User: An arginine on a target loop lies between this antibody Fv's heavy and light chains. The target is RNA 2',3'-cyclic phosphodiesterase from Chloroflexota.

Target sequence: MEQVRAFIAIELTAELKRALALIQSRLKTESRSPVKWVEPDSTHLTLKFLGSVDSEKIEEITSVMSTAARGIGPFELELNGLGVFPGPRQVHVIWVGLGGDLTRLGQLQQRIETGLIPLGFTPESRAFSPHLTLARVRDNTTPGERQQLGRTVEGAQLMSAGSLHVDSVHLIRSQLTRQGAIYSRLRTVKLD

Starting binder: VH: EVQLVESGGGLVQPGGSLRLSCSASGFTLDNAYMHWVRQVPGKGLVWISFTRGDNSLIAYADSVRGRFIISRDNAKNTLYLEMNNLRGEDTAVYYCAREKLNSEDWGQGTLVTVSS VL: DIQLTQSPDSLAVSLGERATINCKSSQSLFHDNFYASFLNWYQQRPGQPPRLLIHWASAQASGVPDRFSGSGFGTDFTLTITSLQAEDVAIYYCQQDLRLPITFGQGTKLEIK

This is the structural model for those sequences.
């Protein structure tokens, strides 16, 4: 049986990708810490991490996505705030948050979680935290450098407003390579 | 101050039923992630069940699936565990817990003893 | 199910010294979206409920002293306690919350020499 790494996500528009690039450019001039900046073309709004799945389950997963999307029409999101994970003393990830129609976003995510349980995909135990990853901090970064990054992000203001029209959700394959992850669409479901 | 207080434990015969309650104060259960975890005295921790939202997402460990029912009453700010068809291996201290991103709140536990 | 195996089962360490506890997972706990391993560490002192010490392999929970640190990635994880103090006598558990069922290691009992 072929195994694929997959996740369910909303893809970004070219406009939002440009907005992310501008935010990253500003943060680069305000920080000298050694971080790996995520290319906007590789950035997704992830709704559900699936991990390694049997390729035979792709059709059933797609059916869950279709059922989850019924009755949720297209909606709007916007960029809202900068943050870090897990926290400003121990920065591993720098991200930008989302605002707008979080109600529909949350409903969609919750329906996907619930529908996947019979297929053996466990719900995540933590609250859904919609975000777009801007950078990952290198493993050998010192505690002092991580703390300085945290202060820099906390002090930064969001430089550009960006918006996202959401009209579809995707099942995306992730392939890990020496040069980074390669993403490809397996399935697309329209919101209608 | 956040508190979780479990109640409803006690002695029960095999095949019997108990309903545990976990009263929450200092926060509202609304969209909280709530868990039941048990511990046989002198042994390790075993996850039993969780719920999130208004009971829209629920999961169970295989050892209790079909016998235990987790639920919540957000108006009473109380989490429940209905335990049916109890067995000797269900003897344990039962904890309720709230999961948060960088912290957790745990109750003090309530003892359930299943014995003839 | 994801199995977690701790080592050692128990250890005795002198006050002020370093204690090291290991946890191995039967599957990778890495989550791409958060760029973190979903491995947590708990302390349980006698007669008390568990207390979260470390989440995401290395992040200290709120209110946890700096002498507690976690490390590791994927399947191999370590809890380190430096400058051991008397109140650190407890049983320590690793726990994963990547996939259900949520599972714990068997526990490691820490004593003062």
């Amino acid at each position: 049986m072929e195994q694929v790494r997959a996740f369910i996500a909303i893809e970004l528009t070219a406009e939002l990708k440009r907005a992310l690039a501008l935010i990253q450019s500003r943060l680069k001039t305000e920080s000298r810490s050694p971080v790996k900046w995520v290319e906007p073309d590789s950035t997704h709004l992830t709704l559900k991490f699936l991990g390694s799945v049997d390729s035979e389950k792709i059709e059933e997963i797609t059916s869950v996505m279709s059922t989850a999307a019924r009755g949720i029409g297209p909606f709007e999101l916007e960029l809202n705030g900068l943050g870090v994970f897990p926290g400003p003393r121990q920065v591993h990830v720098i991200w930008v948050g989302l605002g707008g129609d979080l109600t529909r976003l949350g409903q969609l995510q919750q329906r996907i979680e619930t529908g996947l349980i019979p297929l053996g995909f466990t719900p995540e135990s933590r609250a859904f935290s919609p975000h777009l990853t801007l950078a990952r901090v290198r493993d050998n970064t010192t505690p002092g450098e991580r703390q300085q990054l945290g202060r820099t992000v906390e002090g930064a203001q969001l430089m550009s407003a960006g918006s996202l029209h959401v009209d579809s959700v995707h099942l995306i394959r992730s392939q890990l390579t020496r040069q980074g992850a390669i993403y490809s669409r397996l399935r697309t479901v329209k919101l209608d | 101050e956040v508190q979780l207080v479990e109640s409803g434990g006690g002695l029960v015969q095999p095949g019997g039923s108990l309903r545990l309650s976990c009263s929450a104060s200092g926060f509202t259960l609304d969209n909280a992630y709530m868990h039941w975890v048990r511990q046989v005295p002198g042994k390790g921790l075993v996850w039993i069940s969780f719920t999130r939202g208004d009971n829209s997402l629920i999961a169970y460990a295989d050892s209790v699936r079909g016998r235990f029912i987790i639920s919540r009453d957000n108006a009473k700010n109380t989490l429940y565990l209905e335990m049916n068809n109890l067995r000797g291996e269900d003897t344990a201290v039962y904890y309720c817990a709230r999961e948060k991103l960088n912290s957790e709140d745990w109750g003090q536990g309530t003892l359930v003893t299943v014995s003839s | 199910d994801i199995q977690l195996t701790q080592s050692p089962d128990s250890l005795a360490v002198s006050l002020g010294e370093r204690a090291t506890i290991n946890c191995k997972s039967s599957q990778s706990l890495f989550h791409d979206n958060f760029y973190a391993s979903f491995l947590n560490w708990y302390q349980q002192r006698p007669g008390q409920p568990p207390r979260l010490l470390i989440h995401w392999a290395s992040a200290q929970a709120s209110g946890v002293p700096d002498r507690f640190s976690g490390s590791g990635f994927g399947t191999d994880f370590t809890l380190t306690i430096t400058s051991l103090q008397a109140e650190d006598v407890a049983i320590y558990y690793c726990q994963q919350d990547l996939r259900l069922p949520i599972t714990f290691g068997q526990g490691t009992k820490l004593e003062i020499k």

What surrounds that arginine?

Expert: H: and L: mark the binder's heavy and light chains, unprefixed residues are the target's, and numbering is sequential along each chain. The arginine, R126, lies against H:Y33 and forms salt bridges with H:E99 and L:D97. These structures and all binding effects are predictions and may be mistaken.

User: Is the mutant with L:D32V and L:Y35W, in CDR-L1, worth pursuing?

Expert: No, it is predicted to bind worse. In the parent sequence, L:D32 pairs with R5 and rests on F49, while L:Y35 lies against R136. The mutant has no reliable pose, so the cause is unclear.

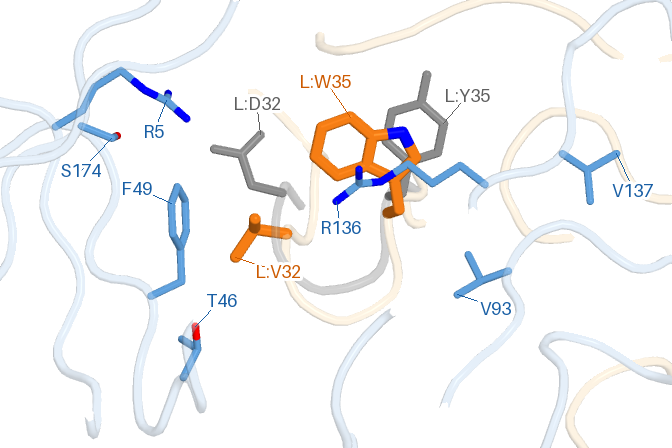
L:D32V and L:Y35W near R5, F49 and R136, with old side chains gray, new ones orange and target residues blue. Dashes in these pictures mark polar contacts in a single prediction; the text counts only contacts that most of the models share.

User: Your verdict on L:F34Y in CDR-L1: tighter, looser or the same?

Expert: Tighter, by prediction, so it becomes the parent sequence. The ring still meets F85 and H131 and now reaches S129, whose polarity plausibly suits the added hydroxyl.

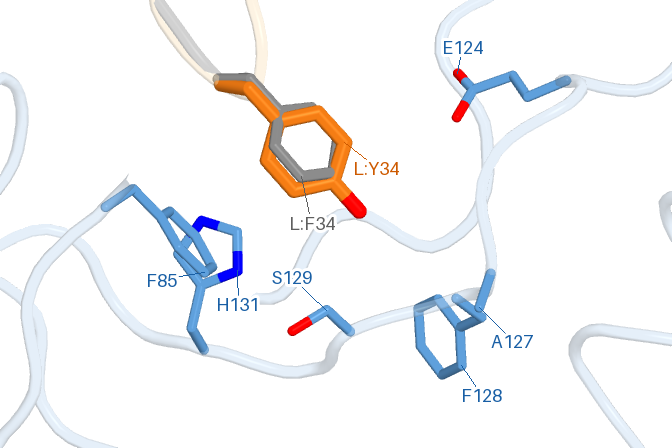
L:F34Y beside F85, S129 and H131.

User: Weaker or stronger with H:E99K and H:L101P in CDR-H3?

Expert: Stronger in the model, and both swaps carry forward. H:E99 by now only grazes S125–A127, and H:L101 has a backbone hydrogen bond to R126. Neither replacement holds a steady contact, so contacts don't explain the gain.

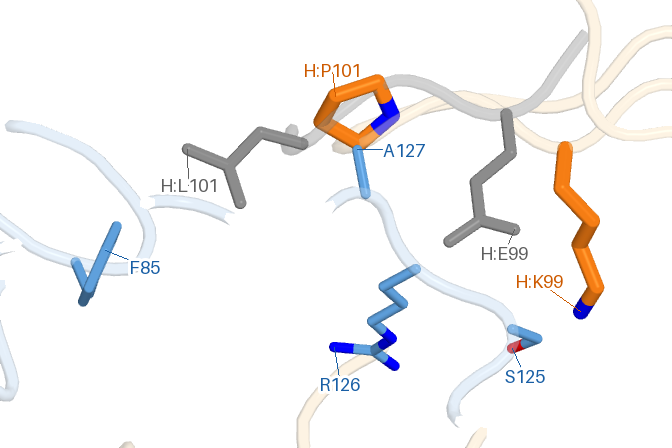
H:E99K and H:L101P near S125, R126 and A127.

User: My colleague thinks L:D32E binds more poorly than the parent sequence. Is that true?

Expert: No, predicted binding is comparable, so aspartate stays. The longer glutamate preserves the R5 salt bridge and the F49 contact.

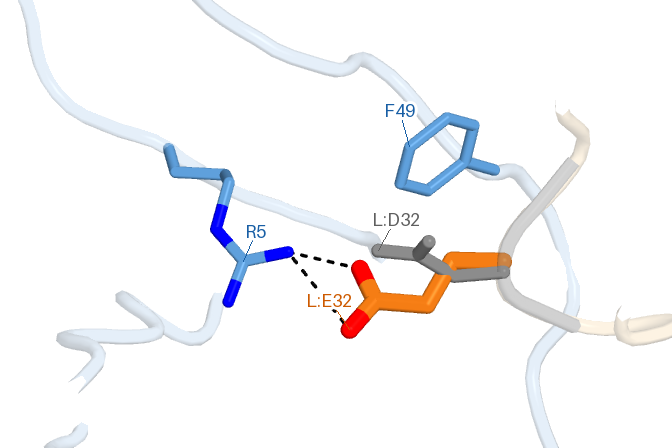
L:D32E with R5 and F49.

User: Does L:A36N in CDR-L1, with L:A59G in CDR-L2, make a stronger binder?

Expert: Yes, it is predicted stronger, and both are kept. Asparagine's amide hydrogen-bonds to H92, which alanine only brushed. Glycine loses a backbone bond to Q90 and most contact with P86, while L:H55 gains a bond to P86's backbone. Neither swap can take sole credit.

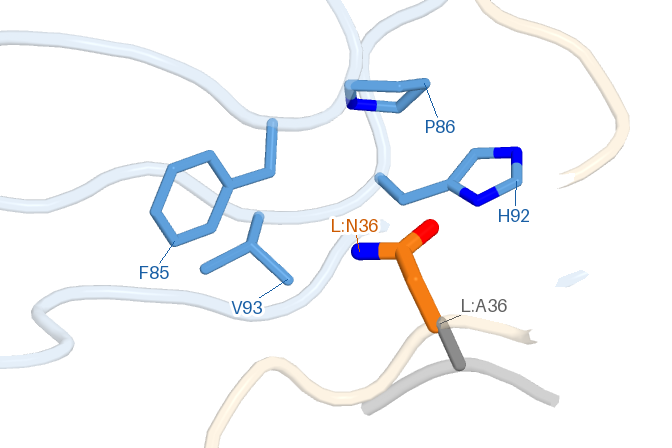
L:A36N near F85, P86 and H92.

User: Is the mutant with L:G59S and, in CDR-L3, L:D97K a weaker or stronger partner?

Expert: Weaker, the prediction suggests, so the parent sequence stands. Serine, like glycine, makes only glancing contact. Lysine forfeits aspartate's R126 salt bridge and S125 backbone bond, and the pose shifts. Charge reversal beside the arginine is the likelier cause.

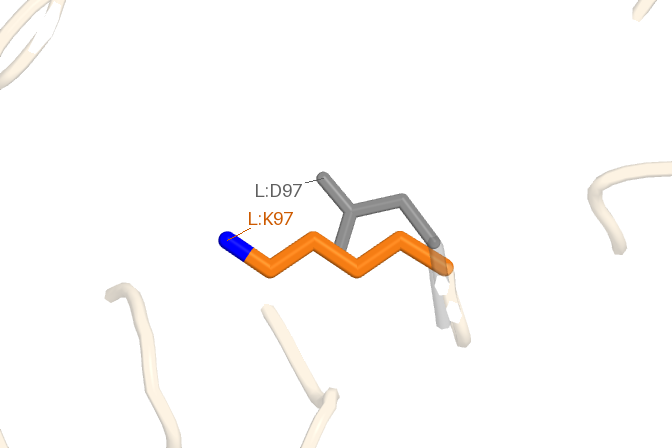
L:D97K, with the old binder overlaid on the new pose and no target residue near enough to draw.

User: Is H:D54S in CDR-H2, with L:Y35G, worth pursuing?

Expert: Yes, computed binding improves, and both are kept. Serine drops aspartate's hydrogen bond to Q110, and glycine gives up tyrosine's packing against V93 and R136. L:D32 gains a backbone bond to R136, but that hardly explains improvement amid such losses.

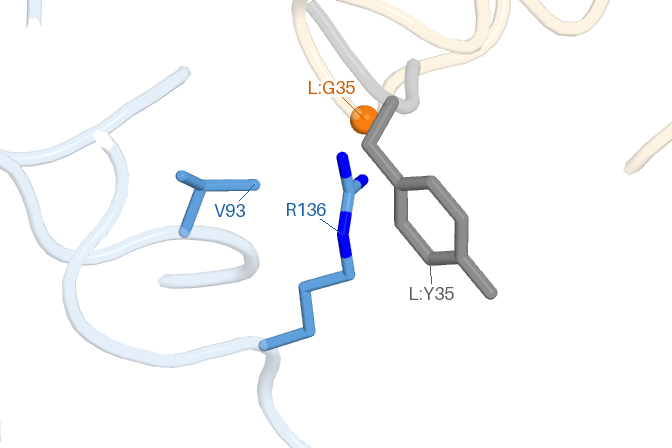
L:Y35G near V93 and R136.

User: Tighter, looser or the same with H:Y33W in CDR-H1, plus H:S56T and H:L57Y in CDR-H2?

Expert: Much looser, by prediction, so none is kept. Tryptophan covers S125–A127 as tyrosine did. Threonine loses serine's hydrogen bond to Q110, and H:Y57 keeps P123 but trades helix residues E113 and T114 for I117. Added bulk may fit poorly, though no swap is isolated.

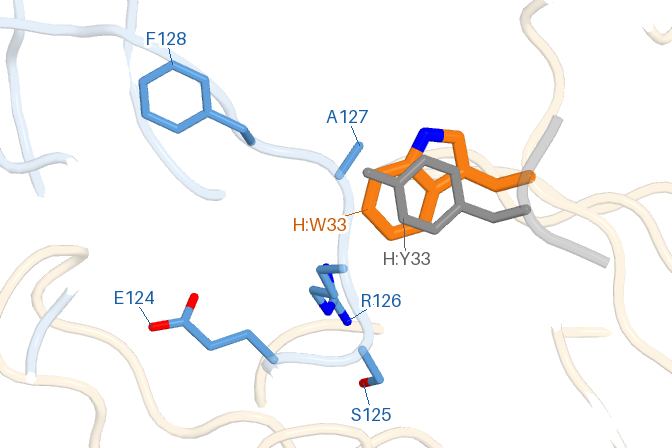
H:Y33W against S125, R126 and A127.

User: Weaker or stronger with H:N102I in CDR-H3?

Expert: Stronger in the model, making this the parent sequence. Asparagine had no lasting contact, whereas isoleucine settles against F85, probably burying nonpolar surface. H:H35 also gains a hydrogen bond to the S125 backbone.

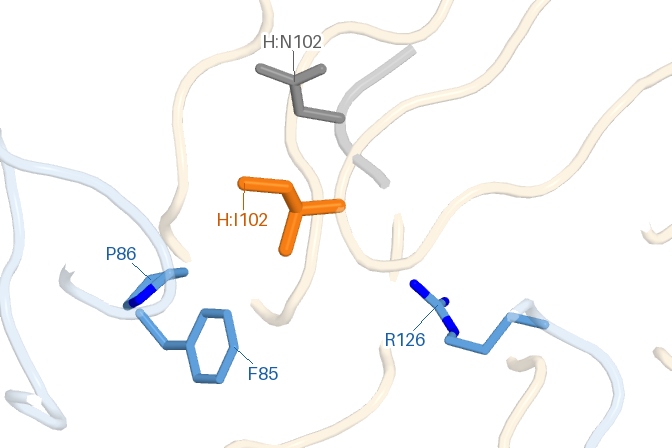
H:N102I near F85, P86 and R126.

User: Is my colleague right that H:Y33W, with H:F50E in CDR-H2, binds more poorly?

Expert: Yes, far more poorly in the prediction, so both are dropped. Tryptophan again covers S125–A127, glutamate loses phenylalanine's faint contact with P123 and E124, and H:H35 leaves S125. Repulsion from E124 may contribute. Tryptophan is suspect too, appearing in both this and the earlier setback.

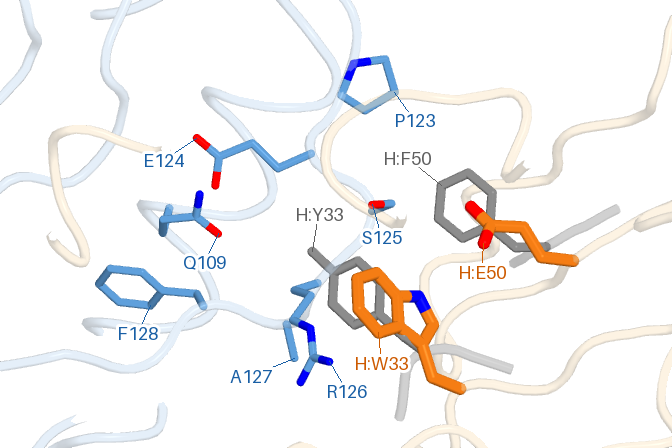
H:Y33W beside the loop from P123 to F128.

User: Does H:P101K, with L:F38R in CDR-L1, make a stronger binder?

Expert: No, it is predicted weaker, and neither stays. Proline by now rests against A127 and S129, with a backbone bond to R126; lysine merely skims R126. L:R38 gains an E124 salt bridge but loses phenylalanine's packing against R126. Extra positive charge near that arginine may be unwelcome.

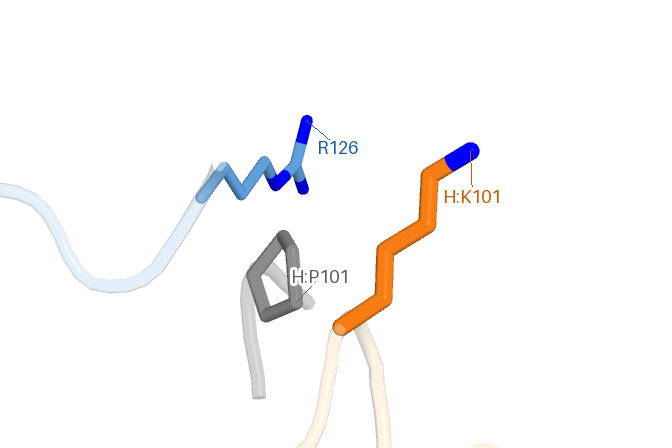
H:P101K near R126, with the old binder overlaid on the new pose.

User: Is the mutant with H:N55D in CDR-H2 and L:N33D in CDR-L1 a weaker or stronger partner?

Expert: Far weaker, as modelled, so both asparagines stay. H:D55 loses the hydrogen bond to Q110. L:D33 adds one to T46 but loses its backbone bond to H131, and the pose shifts. Neutral amides, which can donate hydrogen bonds, may suit these spots better than acids.

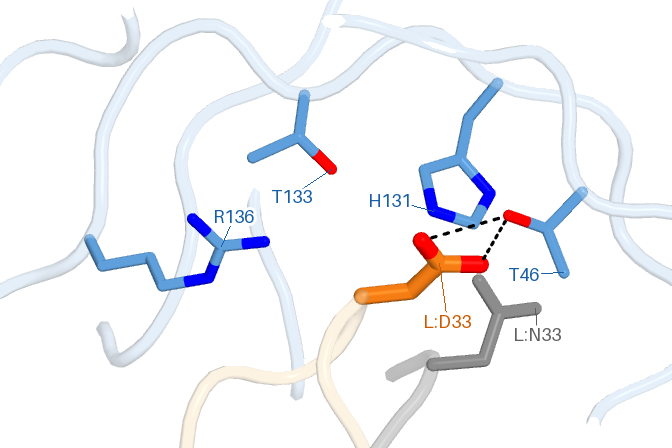
L:N33D near T46, H131 and T133.

User: Is H:K100Y in CDR-H3, with L:G59L, worth pursuing?

Expert: No, predicted binding is much worse, and both are discarded. Tyrosine gains a backbone bond to R126 and leucine presses against P86, where the old residues made scant contact. Yet H:K99 loses its backbone bond to A127, L:H55 its bond to P86, and L:D66 its R89 salt bridge. The larger groups may displace their neighbors.

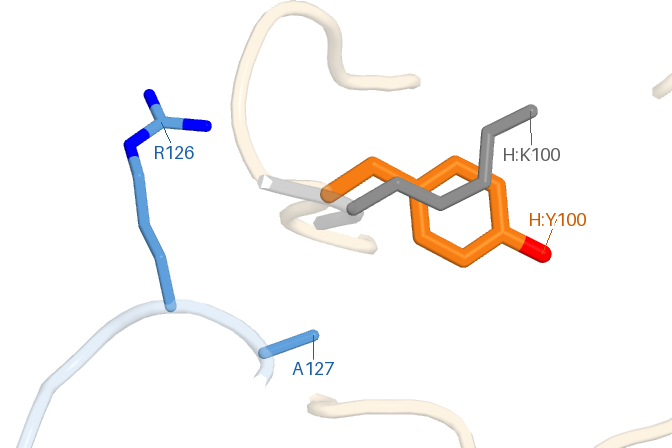
H:K100Y beside R126 and A127.

User: Your verdict on H:R52G, H:L57V and H:I58T, all in CDR-H2?

Expert: Tighter, by prediction, and all three carry forward. Glycine replaces arginine's Q109 hydrogen bond with a backbone bond to Q110. Valine retains I117 and P123 and adds T114, while position 58 makes no steady contact either way. Smaller residues may let this loop nestle against the helix.

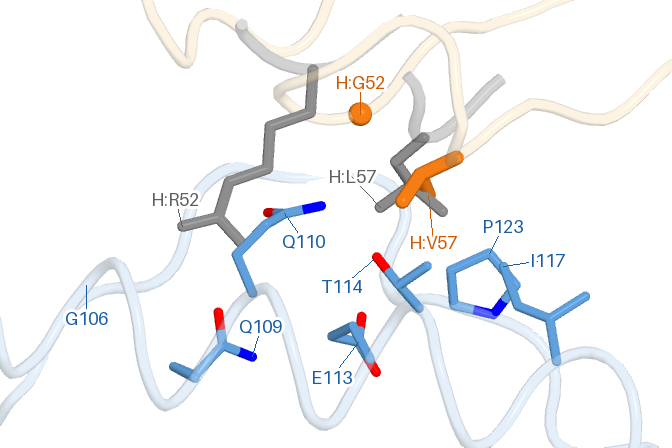
H:L57V and H:R52G near Q110, T114, I117 and P123.

User: Weaker or stronger with H:G53P in CDR-H2 and H:I102L?

Expert: Neither, in the model, so the parent sequence stands. Proline contacts Q110 more fully than glycine, but H:G52 loses its bond there. Leucine meets F85 as isoleucine does, suggesting either hydrophobic shape serves.

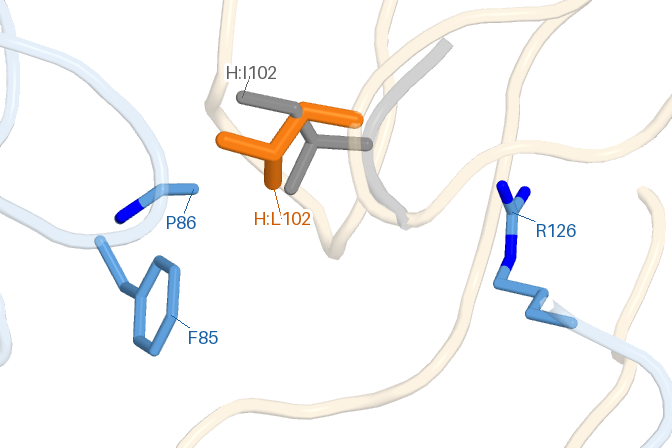
H:I102L near F85 and P86.

User: My colleague expects L:G35Y to bind more poorly. Do you agree?

Expert: No, predicted binding is comparable, and glycine stays. Tyrosine regains V93 and R136, but L:D32 loses its backbone bond to R136. The ring seems dispensable here.

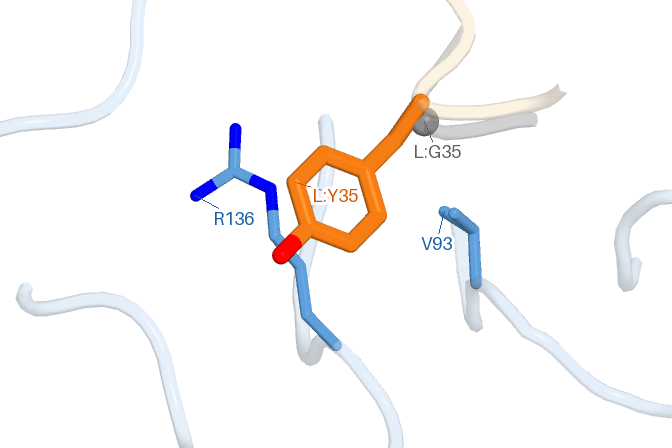
L:G35Y beside V93 and R136.

User: Is L:D32M a stronger binder?

Expert: No, it is predicted to bind about as well, and aspartate stays. Methionine only brushes R5 and R136, giving up the salt bridge, backbone bond and F49 contact. These apparently add little overall, perhaps because an acid pays to shed its water.

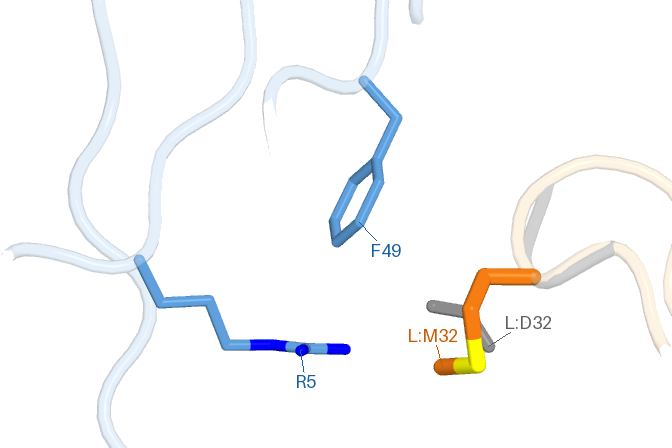
L:D32M near R5 and F49.

User: Which design is best overall?

Expert: The parent sequence reached with H:R52G, H:L57V and H:I58T, which is predicted to bind far better than the start.

Final binder: VH: EVQLVESGGGLVQPGGSLRLSCSASGFTLDNAYMHWVRQVPGKGLVWISFTGGSNSVTAYADSVRGRFIISRDNAKNTLYLEMNNLRGEDTAVYYCARKKPISEDWGQGTLVTVSS VL: DIQLTQSPDSLAVSLGERATINCKSSQSLFHDNYGNSFLNWYQQRPGQPPRLLIHWASGQASGVPDRFSGSGFGTDFTLTITSLQAEDVAIYYCQQDLRLPITFGQGTKLEIK

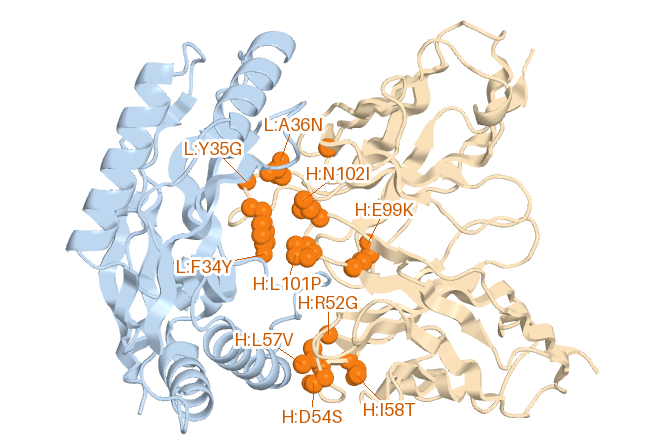
The final complex, with the target pale blue, the binder pale orange and side chains differing from the start as orange spheres.

User: What does this target want from a binder?

Expert: The predictions favor enclosing the loop around R126 with tyrosine at H:33, proline at H:101 and acids at L:97 and H:104, both paired with the arginine. Single swaps give the clearest support for tyrosine at L:34, by S129 and H131, and isoleucine at H:102, against F85, where leucine also seems acceptable. Grouped swaps favor compact H:G52 and H:V57 along the helix, and glycine at L:59. L:32 tolerates glutamate or methionine, and L:35 glycine or tyrosine.

The predictions disfavor tryptophan at H:33, acids at H:50, H:55 and L:33, positive charge at L:97, L:38 and H:101, and large rings or leucine at H:100 and L:59, respectively. Each warning comes from combined swaps, so individual blame remains uncertain.